The binder covered a surface of the target, a DUF2087 domain-containing protein from Actinomycetes, made of neighbouring helices and loops near both ends of the chain. The binder was a nanobody, numbered sequentially rather than by an antibody scheme. All structures and changes in binding were computed, not measured.

Target: MEFGYADPQAEKVLRTFIQDGRLVRFPAKRGRRRILLEHIAACFEPGRRFPEKEVDVVLRAWCHGGETDYVTLRRYLVDEDLLSREHGQYWRTGGWVA

Starting binder: QVQLVETGGGLVQAGGSLRLSCATSGFLEGVLKAGWYRQAPGKERELVASILRGGLASYADSVKGRFTISRDNAKNTISLEMNSLKPDDTAVYYCNIILFDGGITWNWGQGTQVTVSS

Predicted structure:
């Protein structure tokens, strides 16, 4: 298994939408999109605060050469409660939190 | 536990170069993201450069064009080549890796001091 998820459906989604270590497009179905967003949110360590510039640096790498812009990806992460934001600072609120 | 050891820091004159290296005890194939952060006295730790599992790198605007991050999976190392150094680059530099191997761990090195004199 390429990503190491126990759930075969999660592994399949990630293999479909992540090519060469980056996001090529988003799934239309919200459940599949959630799986992908949780994987990407892992780039942000729980218990830390991230200025928007740092968030954008990471997300631009994910979106490079693909169909999705990084602002849309950032908005999805907030809308799905994986990141929260206040006054230009972001932190983890969902997904894998340690 | 993955252990990270940074080397390559030191004192350098403005305009000079340094190469930082981060040796890891784990295999890099499970690494989702690796990066270098820096923290100057009295400032928040900030991201300098990151590299995703697929090899795509990204940089903070303040270092773009001057710094290059790379990874060598055979040697289990993450490197930061720093050119055209400025006094504002003075900081402790930390290696960070995010390892996905059935679970997720966020791992930090102890840091290496970089001092750029004018």
């Amino acid at each position: 298994m390429e990503f190491g998820y126990a759930d075969p459906q999660a592994e399949k989604v990630l293999r479909t939408f992540i090519q060469d270590g980056r996001l090529v497009r988003f799934p239309a179905k919200r459940g599949r999109r959630r799986i992908l967003l949780e994987h990407i949110a892992a780039c942000f360590e729980p218990g830390r605060r991230f200025p928007e510039k740092e968030v954008d640096v990471v997300l631009r790498a994910w979106c490079h050469g693909g169909e999705t812009d990084y602002v849309t990806l950032r908005r999805y992460l907030v809308d799905e409660d994986l990141l929260s934001r206040e006054h230009g600072q972001y932190w983890r609120t969902g997904g894998w939190v340690a | 536990q993955v252990q990270l050891v940074e080397t390559g820091g030191g004192l350098v004159q403005a305009g000079g170069s340094l190469r930082l290296s981060c040796a890891t005890s784990g295999f890099l194939e499970g690494v989702l993201k690796a990066g270098w952060y820096r923290q100057a006295p009295g400032k928040e730790r900030e991201l300098v450069a990151s590299i995703l599992r697929g090899g795509l790198a990204s940089y903070a605007d303040s270092v773009k064009g001057r710094f290059t991050i790379s990874r060598d999976n055979a040697k289990n190392t993450i490197s930061l080549e720093m050119n055209s150094l400025k006094p504002d680059d003075t900081a402790v530099y930390y290696c960070n890796i995010i390892l996905f191997d059935g679970g997720i761990t966020w791992n930090w090195g102890q840091g290496t001091q970089v001092t750029v004199s004018s």

Each trial mutated the reference, the best binder up to that point. Mutations came in pairs, so their individual effects could only be inferred.

## Trial 1

With L32G and R53E, the predicted complex seemed far more loosely bound and had no reliable pose. In the reference, Leu32 of CDR1 lay against target His39, Ala42, Cys43 and Trp62, while Arg53 of CDR2 hydrogen-bonded to the target's Glu2 backbone. Glycine offered no side chain for packing, and glutamate reversed the charge.

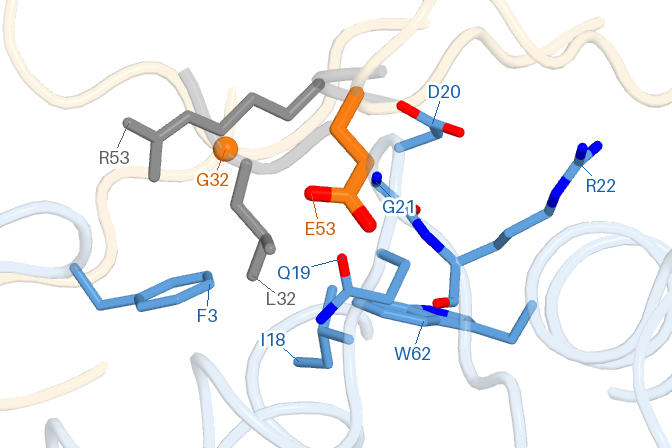
L32G and R53E overlaid on the reference pose near target Gly21 and Trp62, with old side chains gray, new ones orange and target residues blue. Here and below, any dashes link polar atoms that lie close in one sampled model; the text goes by what most predictions agree on, which may be fewer bonds.

## Trial 2

I98L and W106R, both in CDR3, were predicted to strongly disfavor complex formation, leaving the pose uncertain. Ile98 had touched target Cys43. Trp106 had hydrogen-bonded to the target's Ala42 backbone and rested on its Glu45, Pro46 and Ala98, a fit that flexible, charged arginine probably could not reproduce.

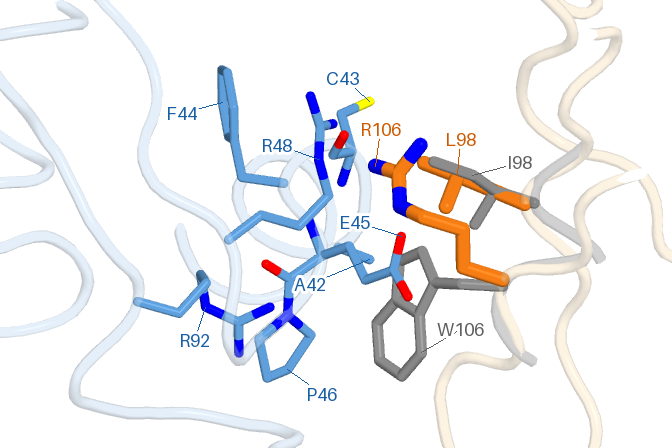
I98L and W106R overlaid on the reference pose, with target Ala42, Cys43 and Pro46.

## Trial 3

With L32A and G54D, the modelled binder gripped the target far worse and could not be placed reliably. Alanine presumably underfilled Leu32's site. Aspartate added negative charge where CDR2's Gly54 had grazed target Asp20 and Gly21.

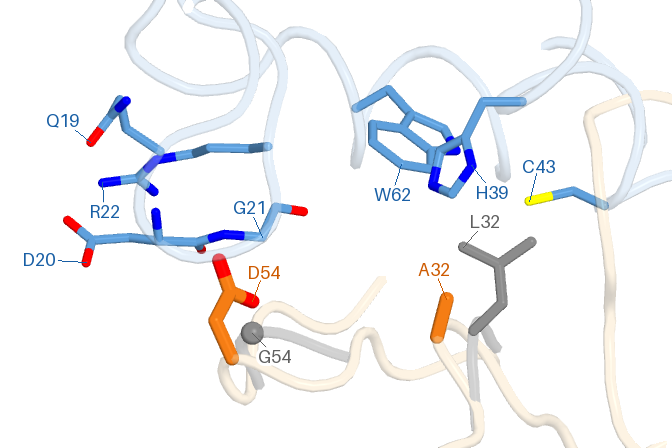
L32A and G54D overlaid on the reference pose, with target Asp20 and Trp62.

## Trial 4

With F100V and D101Q in CDR3, predicted affinity rose sharply, and this variant became the reference. Phe100 had contacted target Phe3, Tyr5 and Trp96, whereas Val100 met Gly4 and Tyr5. Gln101 brushed target Gly4, where Asp101 had lacked a steady partner. Less bulk or less charge may have helped the loop settle against the target's N-terminal segment.

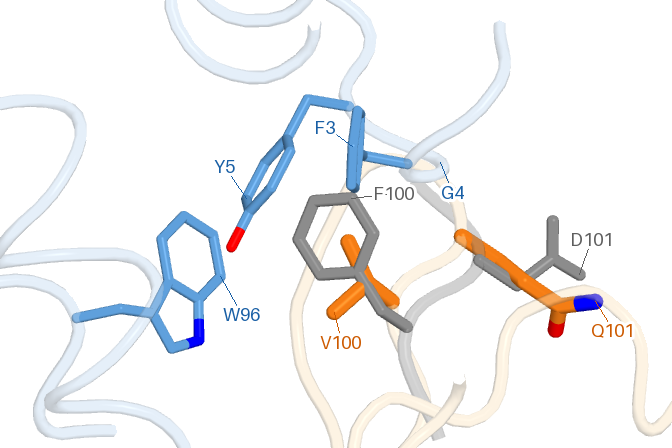
F100V and D101Q with target Phe3, Gly4, Tyr5 and Trp96.

## Trial 5

With G102P and W106L, the binder plausibly bound far worse, and the prediction gave no dependable pose. Gly102 of CDR3 had shared a backbone hydrogen bond with target Gly4, but proline has no amide hydrogen to donate. Leucine lacked Trp106's broad ring and its hydrogen-bond donor for target Ala42.

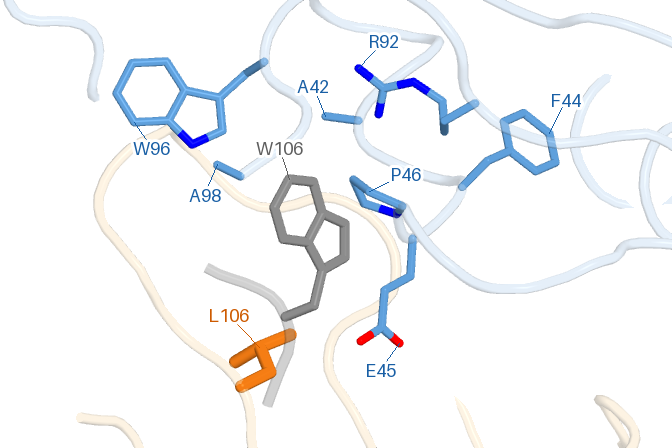
W106L overlaid on the reference pose, with target Ala42, Glu45 and Pro46.

## Trial 6

L32E and L56P were a probable impairment to predicted binding. Glu32 hydrogen-bonded to target His39 and still reached Trp62, but lost Ala42 and Cys43. In CDR2, Pro56 met target Gly21 instead of Ala61 and His64. Binder Lys64 also came near the like-charged target Arg60. Lost packing and repulsion may have outweighed the new contacts.

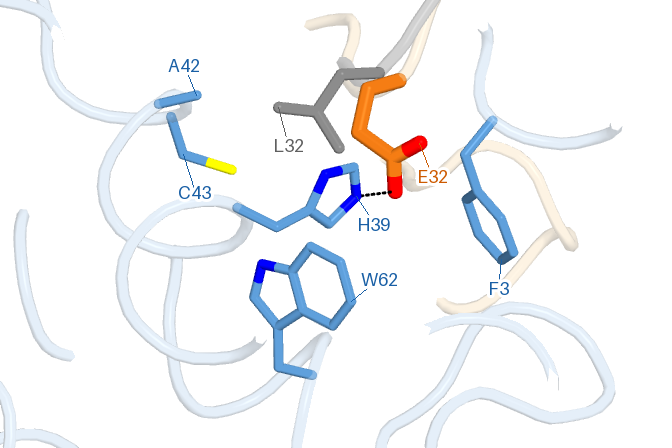
L32E with target His39, Ala42, Cys43 and Trp62.

## Trial 7

With L32D and V100S, the computed complex seemed much more loosely bound, with no trustworthy pose. Both mutations put short polar groups in place of hydrophobic ones, probably weakening packing at target Cys43 and Trp62 (position 32) and Gly4 and Tyr5 (position 100).

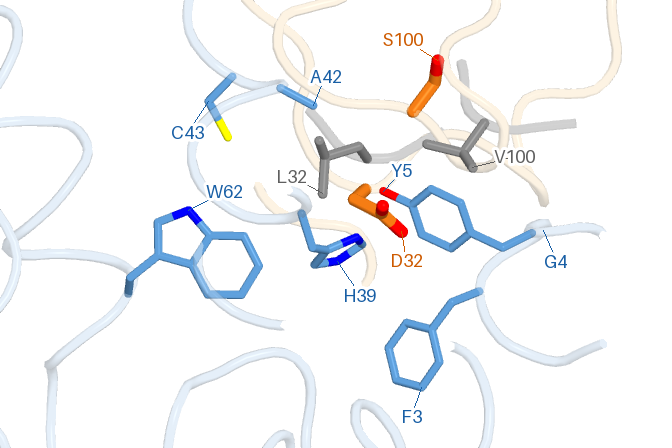
L32D and V100S overlaid on the reference pose, with target Tyr5 and Trp62.

## Trial 8

L52V and V100I likely disfavored complex formation in the model. Val52 of CDR2 kept leucine's contacts with target Ala61 and Trp62, while Ile100 kept target Gly4 but lost Tyr5. Binder Trp106 also stopped packing against target Ala42, suggesting a less snug CDR3.

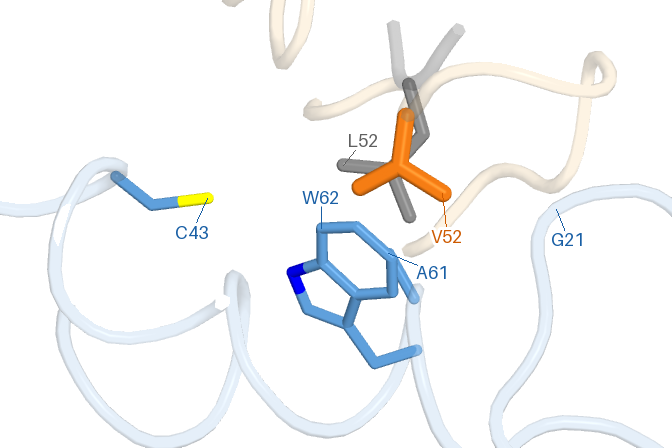
L52V with target Ala61 and Trp62.

## Trial 9

With L32A and L52R, the binder was predicted to grip far worse, and its placement was unresolved. Both leucines had leaned on target Trp62. Shortening one and charging the other probably disrupted this hydrophobic cluster.

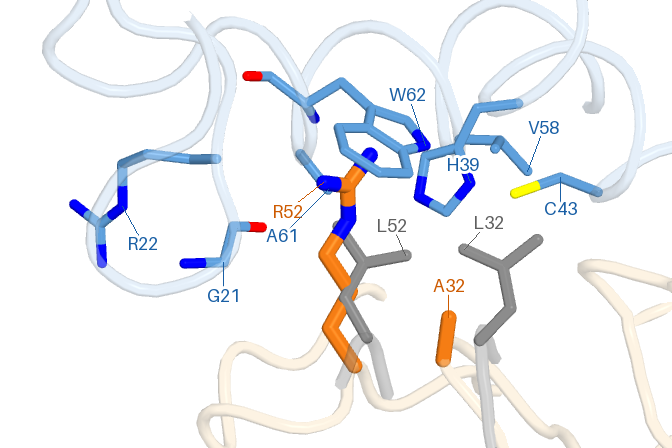
L32A and L52R overlaid on the reference pose, with target Ala61 and Trp62.

## Trial 10

With R53H and W106L, computed affinity fell steeply and no reliable pose emerged. Histidine had less reach than Arg53, which had contacted target Glu2 and Phe3. This was another large setback involving W106L, pointing to the lost tryptophan without isolating it.

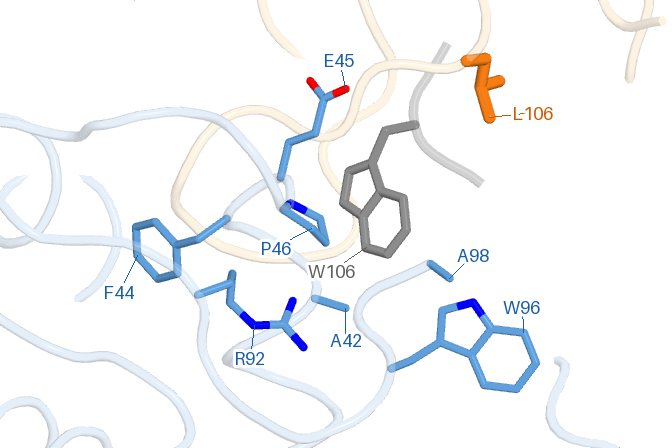
W106L overlaid on the reference pose, with target Ala42, Pro46 and Trp96.

## Trial 11

With G54Q and Y59W in CDR2, the modelled binder plausibly bound much worse and had no settled pose. Gly54 had only skimmed target Asp20 and Gly21, and Tyr59 only target Val57. Such slight contacts did not explain the loss, though added bulk might have crowded the interface.

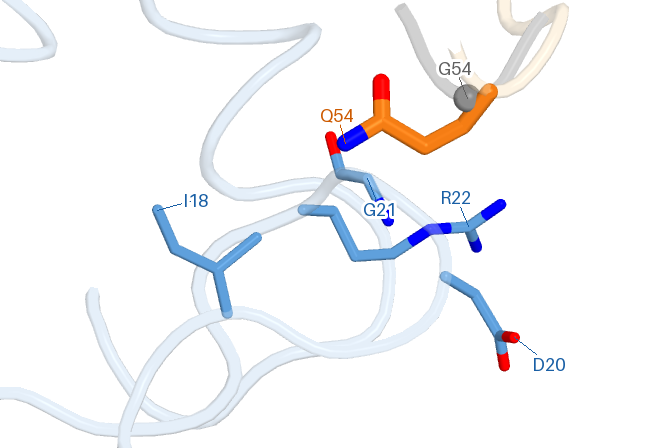
G54Q overlaid on the reference pose, with target Asp20 and Gly21.

## Trial 12

L52Y and R53S were a probable improvement in predicted binding and were carried forward. Tyr52 lay against target Val58 and Ala61 rather than Ala61 and Trp62, its ring perhaps suiting that nonpolar helix face. Ser53 merely grazed target Gly21, so arginine's hydrogen bond to target Glu2 was dispensable here. Binder Val100 gained target Phe3, while binder Ile98 and Trp106 lost packing with target Ala42.

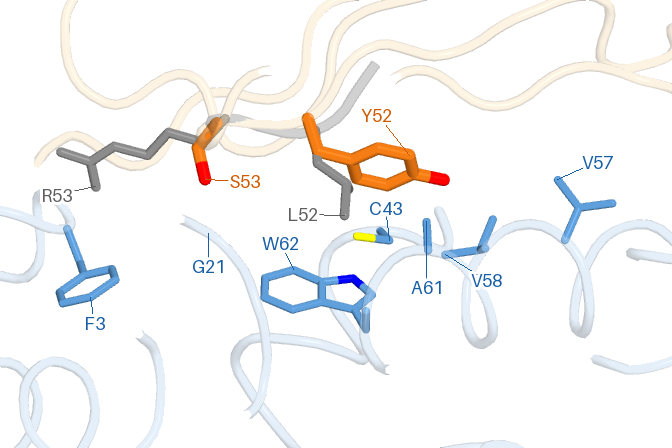
L52Y and R53S with target Gly21, Val58, Ala61 and Trp62.

## Trial 13

With L32V and Y59Q, the predicted complex seemed far looser and its geometry was uncertain. Tyr59 had no steady target partner in this reference. Suspicion therefore fell on valine, perhaps too short to bridge target His39, Ala42, Cys43 and Trp62.

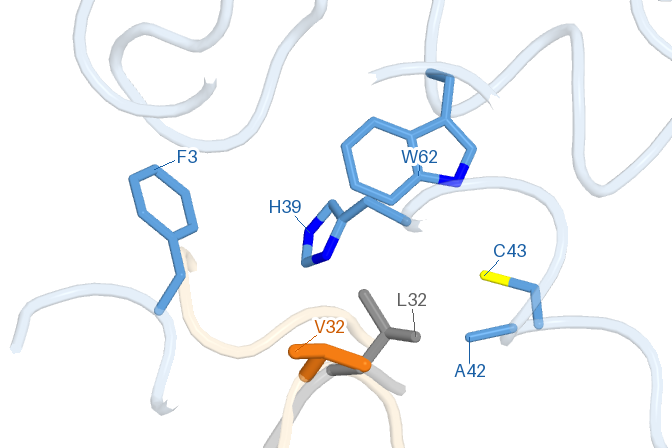
L32V overlaid on the reference pose, with target His39, Cys43 and Trp62.

## Trial 14

L56I and G102L were predicted to disfavor complex formation. Ile56 met target Arg22 instead of Ala61 and His64. Leu102 kept the backbone bond to target Gly4 and added contact with Ala6, but binder Val100 lost target Phe3. The new packing apparently did not compensate.

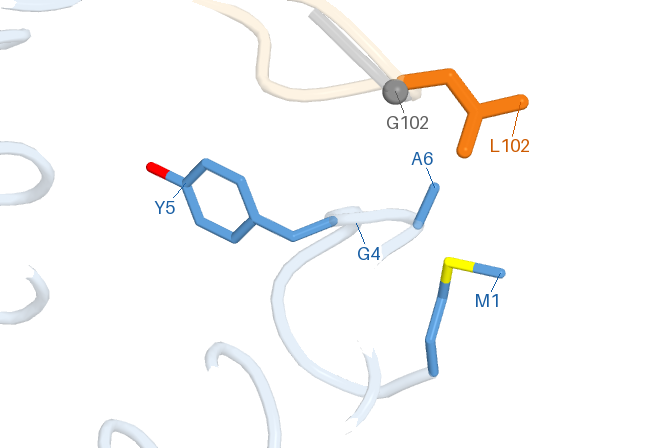
G102L with target Gly4, Tyr5 and Ala6.

## Trial 15

With L32I and I104Y, the modelled binder gripped the target much worse. Ile32 retained target His39 and Trp62 but lost Ala42 and Cys43, suggesting that shape mattered as well as hydrophobicity. In CDR3, Tyr104 kept isoleucine's contacts with target Tyr5, Ala42 and Trp96 and added a hydrogen bond to Tyr5, yet binder Val100 lost target Gly4.

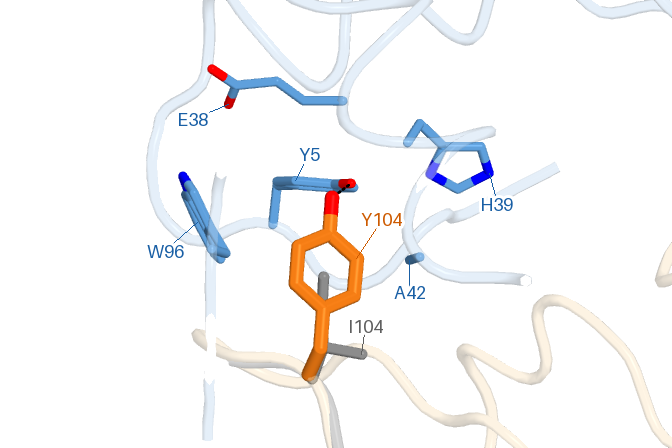
I104Y with target Tyr5, Ala42 and Trp96.

## Trial 16

With S53T and S58I in CDR2, predicted affinity dropped sharply, leaving no credible pose. Ser53 had just brushed target Gly21, and Ser58 target Val57 and Ala61. These faint contacts gave no clear explanation, although larger, branched side chains may not have fitted.

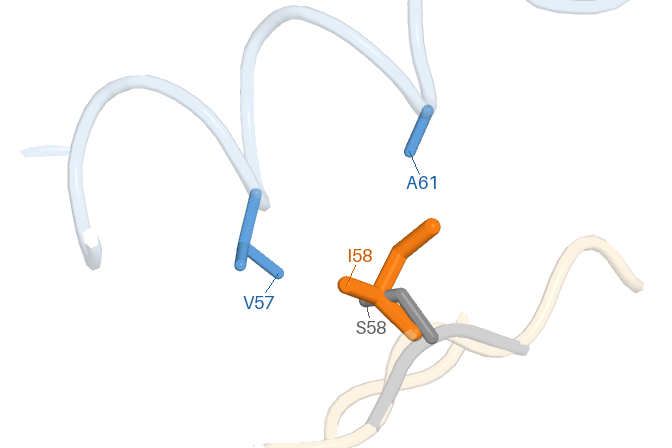
S58I overlaid on the reference pose, with target Val57 and Ala61.

## Trial 17

With G54R and I98D, the binder plausibly bound far worse, and the model could not position it reliably. Aspartate put a charge where Ile98 had packed against target Cys43. Arginine, like aspartate and glutamine earlier at position 54, may have lacked room beside target Asp20 and Gly21.

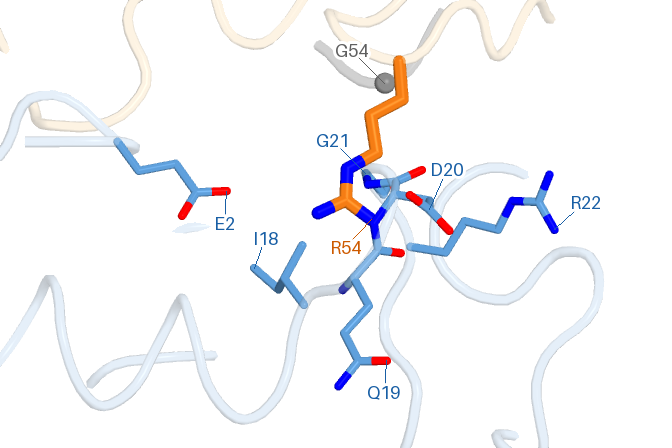
G54R overlaid on the reference pose, with target Asp20, Gly21 and Arg22.

## Trial 18

G103Y and I104P in CDR3 were a probable improvement in computed binding and were kept. Tyr103 rested on target Trp96, whereas glycine had made no steady contact. Pro104 preserved packing with target Tyr5, Ala42 and Trp96. Binder Gly102 gained a backbone bond to target Ala6, and binder Trp106 regained packing with target Ala42. Proline may have stiffened the loop in a suitable shape.

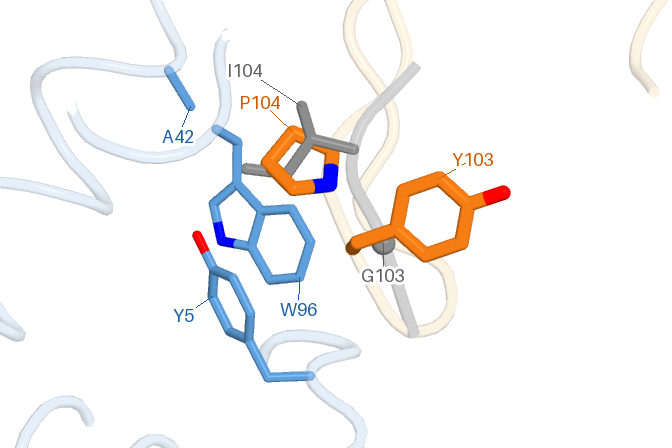
G103Y and I104P with target Tyr5, Ala42 and Trp96.

## Final design and target preferences

The best design carried L52Y, R53S, F100V, D101Q, G103Y and I104P. It was predicted to bind far better than the starting binder, with a confidently modelled interface.

Final binder: QVQLVETGGGLVQAGGSLRLSCATSGFLEGVLKAGWYRQAPGKERELVASIYSGGLASYADSVKGRFTISRDNAKNTISLEMNSLKPDDTAVYYCNIILVQGYPTWNWGQGTQVTVSS

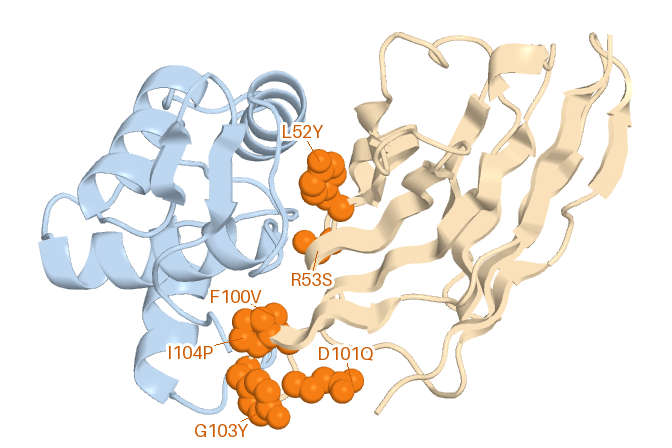
The final complex, with the target pale blue, the binder pale orange and side chains differing from the start as orange spheres.

The predictions favored hydrophobic coverage of the target's helices: binder Leu32 against His39, Ala42, Cys43 and Trp62, Ile98 against Cys43, aromatic Tyr52 against Val58 and Ala61, and Leu56 against Ala61 and His64. Binder Trp106 supplied a broad ring over target Glu45 and Pro46 and a hydrogen bond to the Ala42 backbone. Framework Tyr37 and Trp108, never mutated, hydrogen-bonded to target Glu54 and Glu45 respectively.

Along target Phe3 to Ala6, the models favored compact, nonpolar Val100 followed by neutral Gln101, with Gly102 making backbone hydrogen bonds. Aromatic Tyr103 and rigid Pro104 covered target Trp96.

The predictions argued against replacing binder Leu32, Leu56 or Trp106, enlarging Gly54 or Ser58, putting proline at position 102, or adding charge at the hydrophobic contacts. Each preference rested on paired mutations, so none was established for a single residue alone.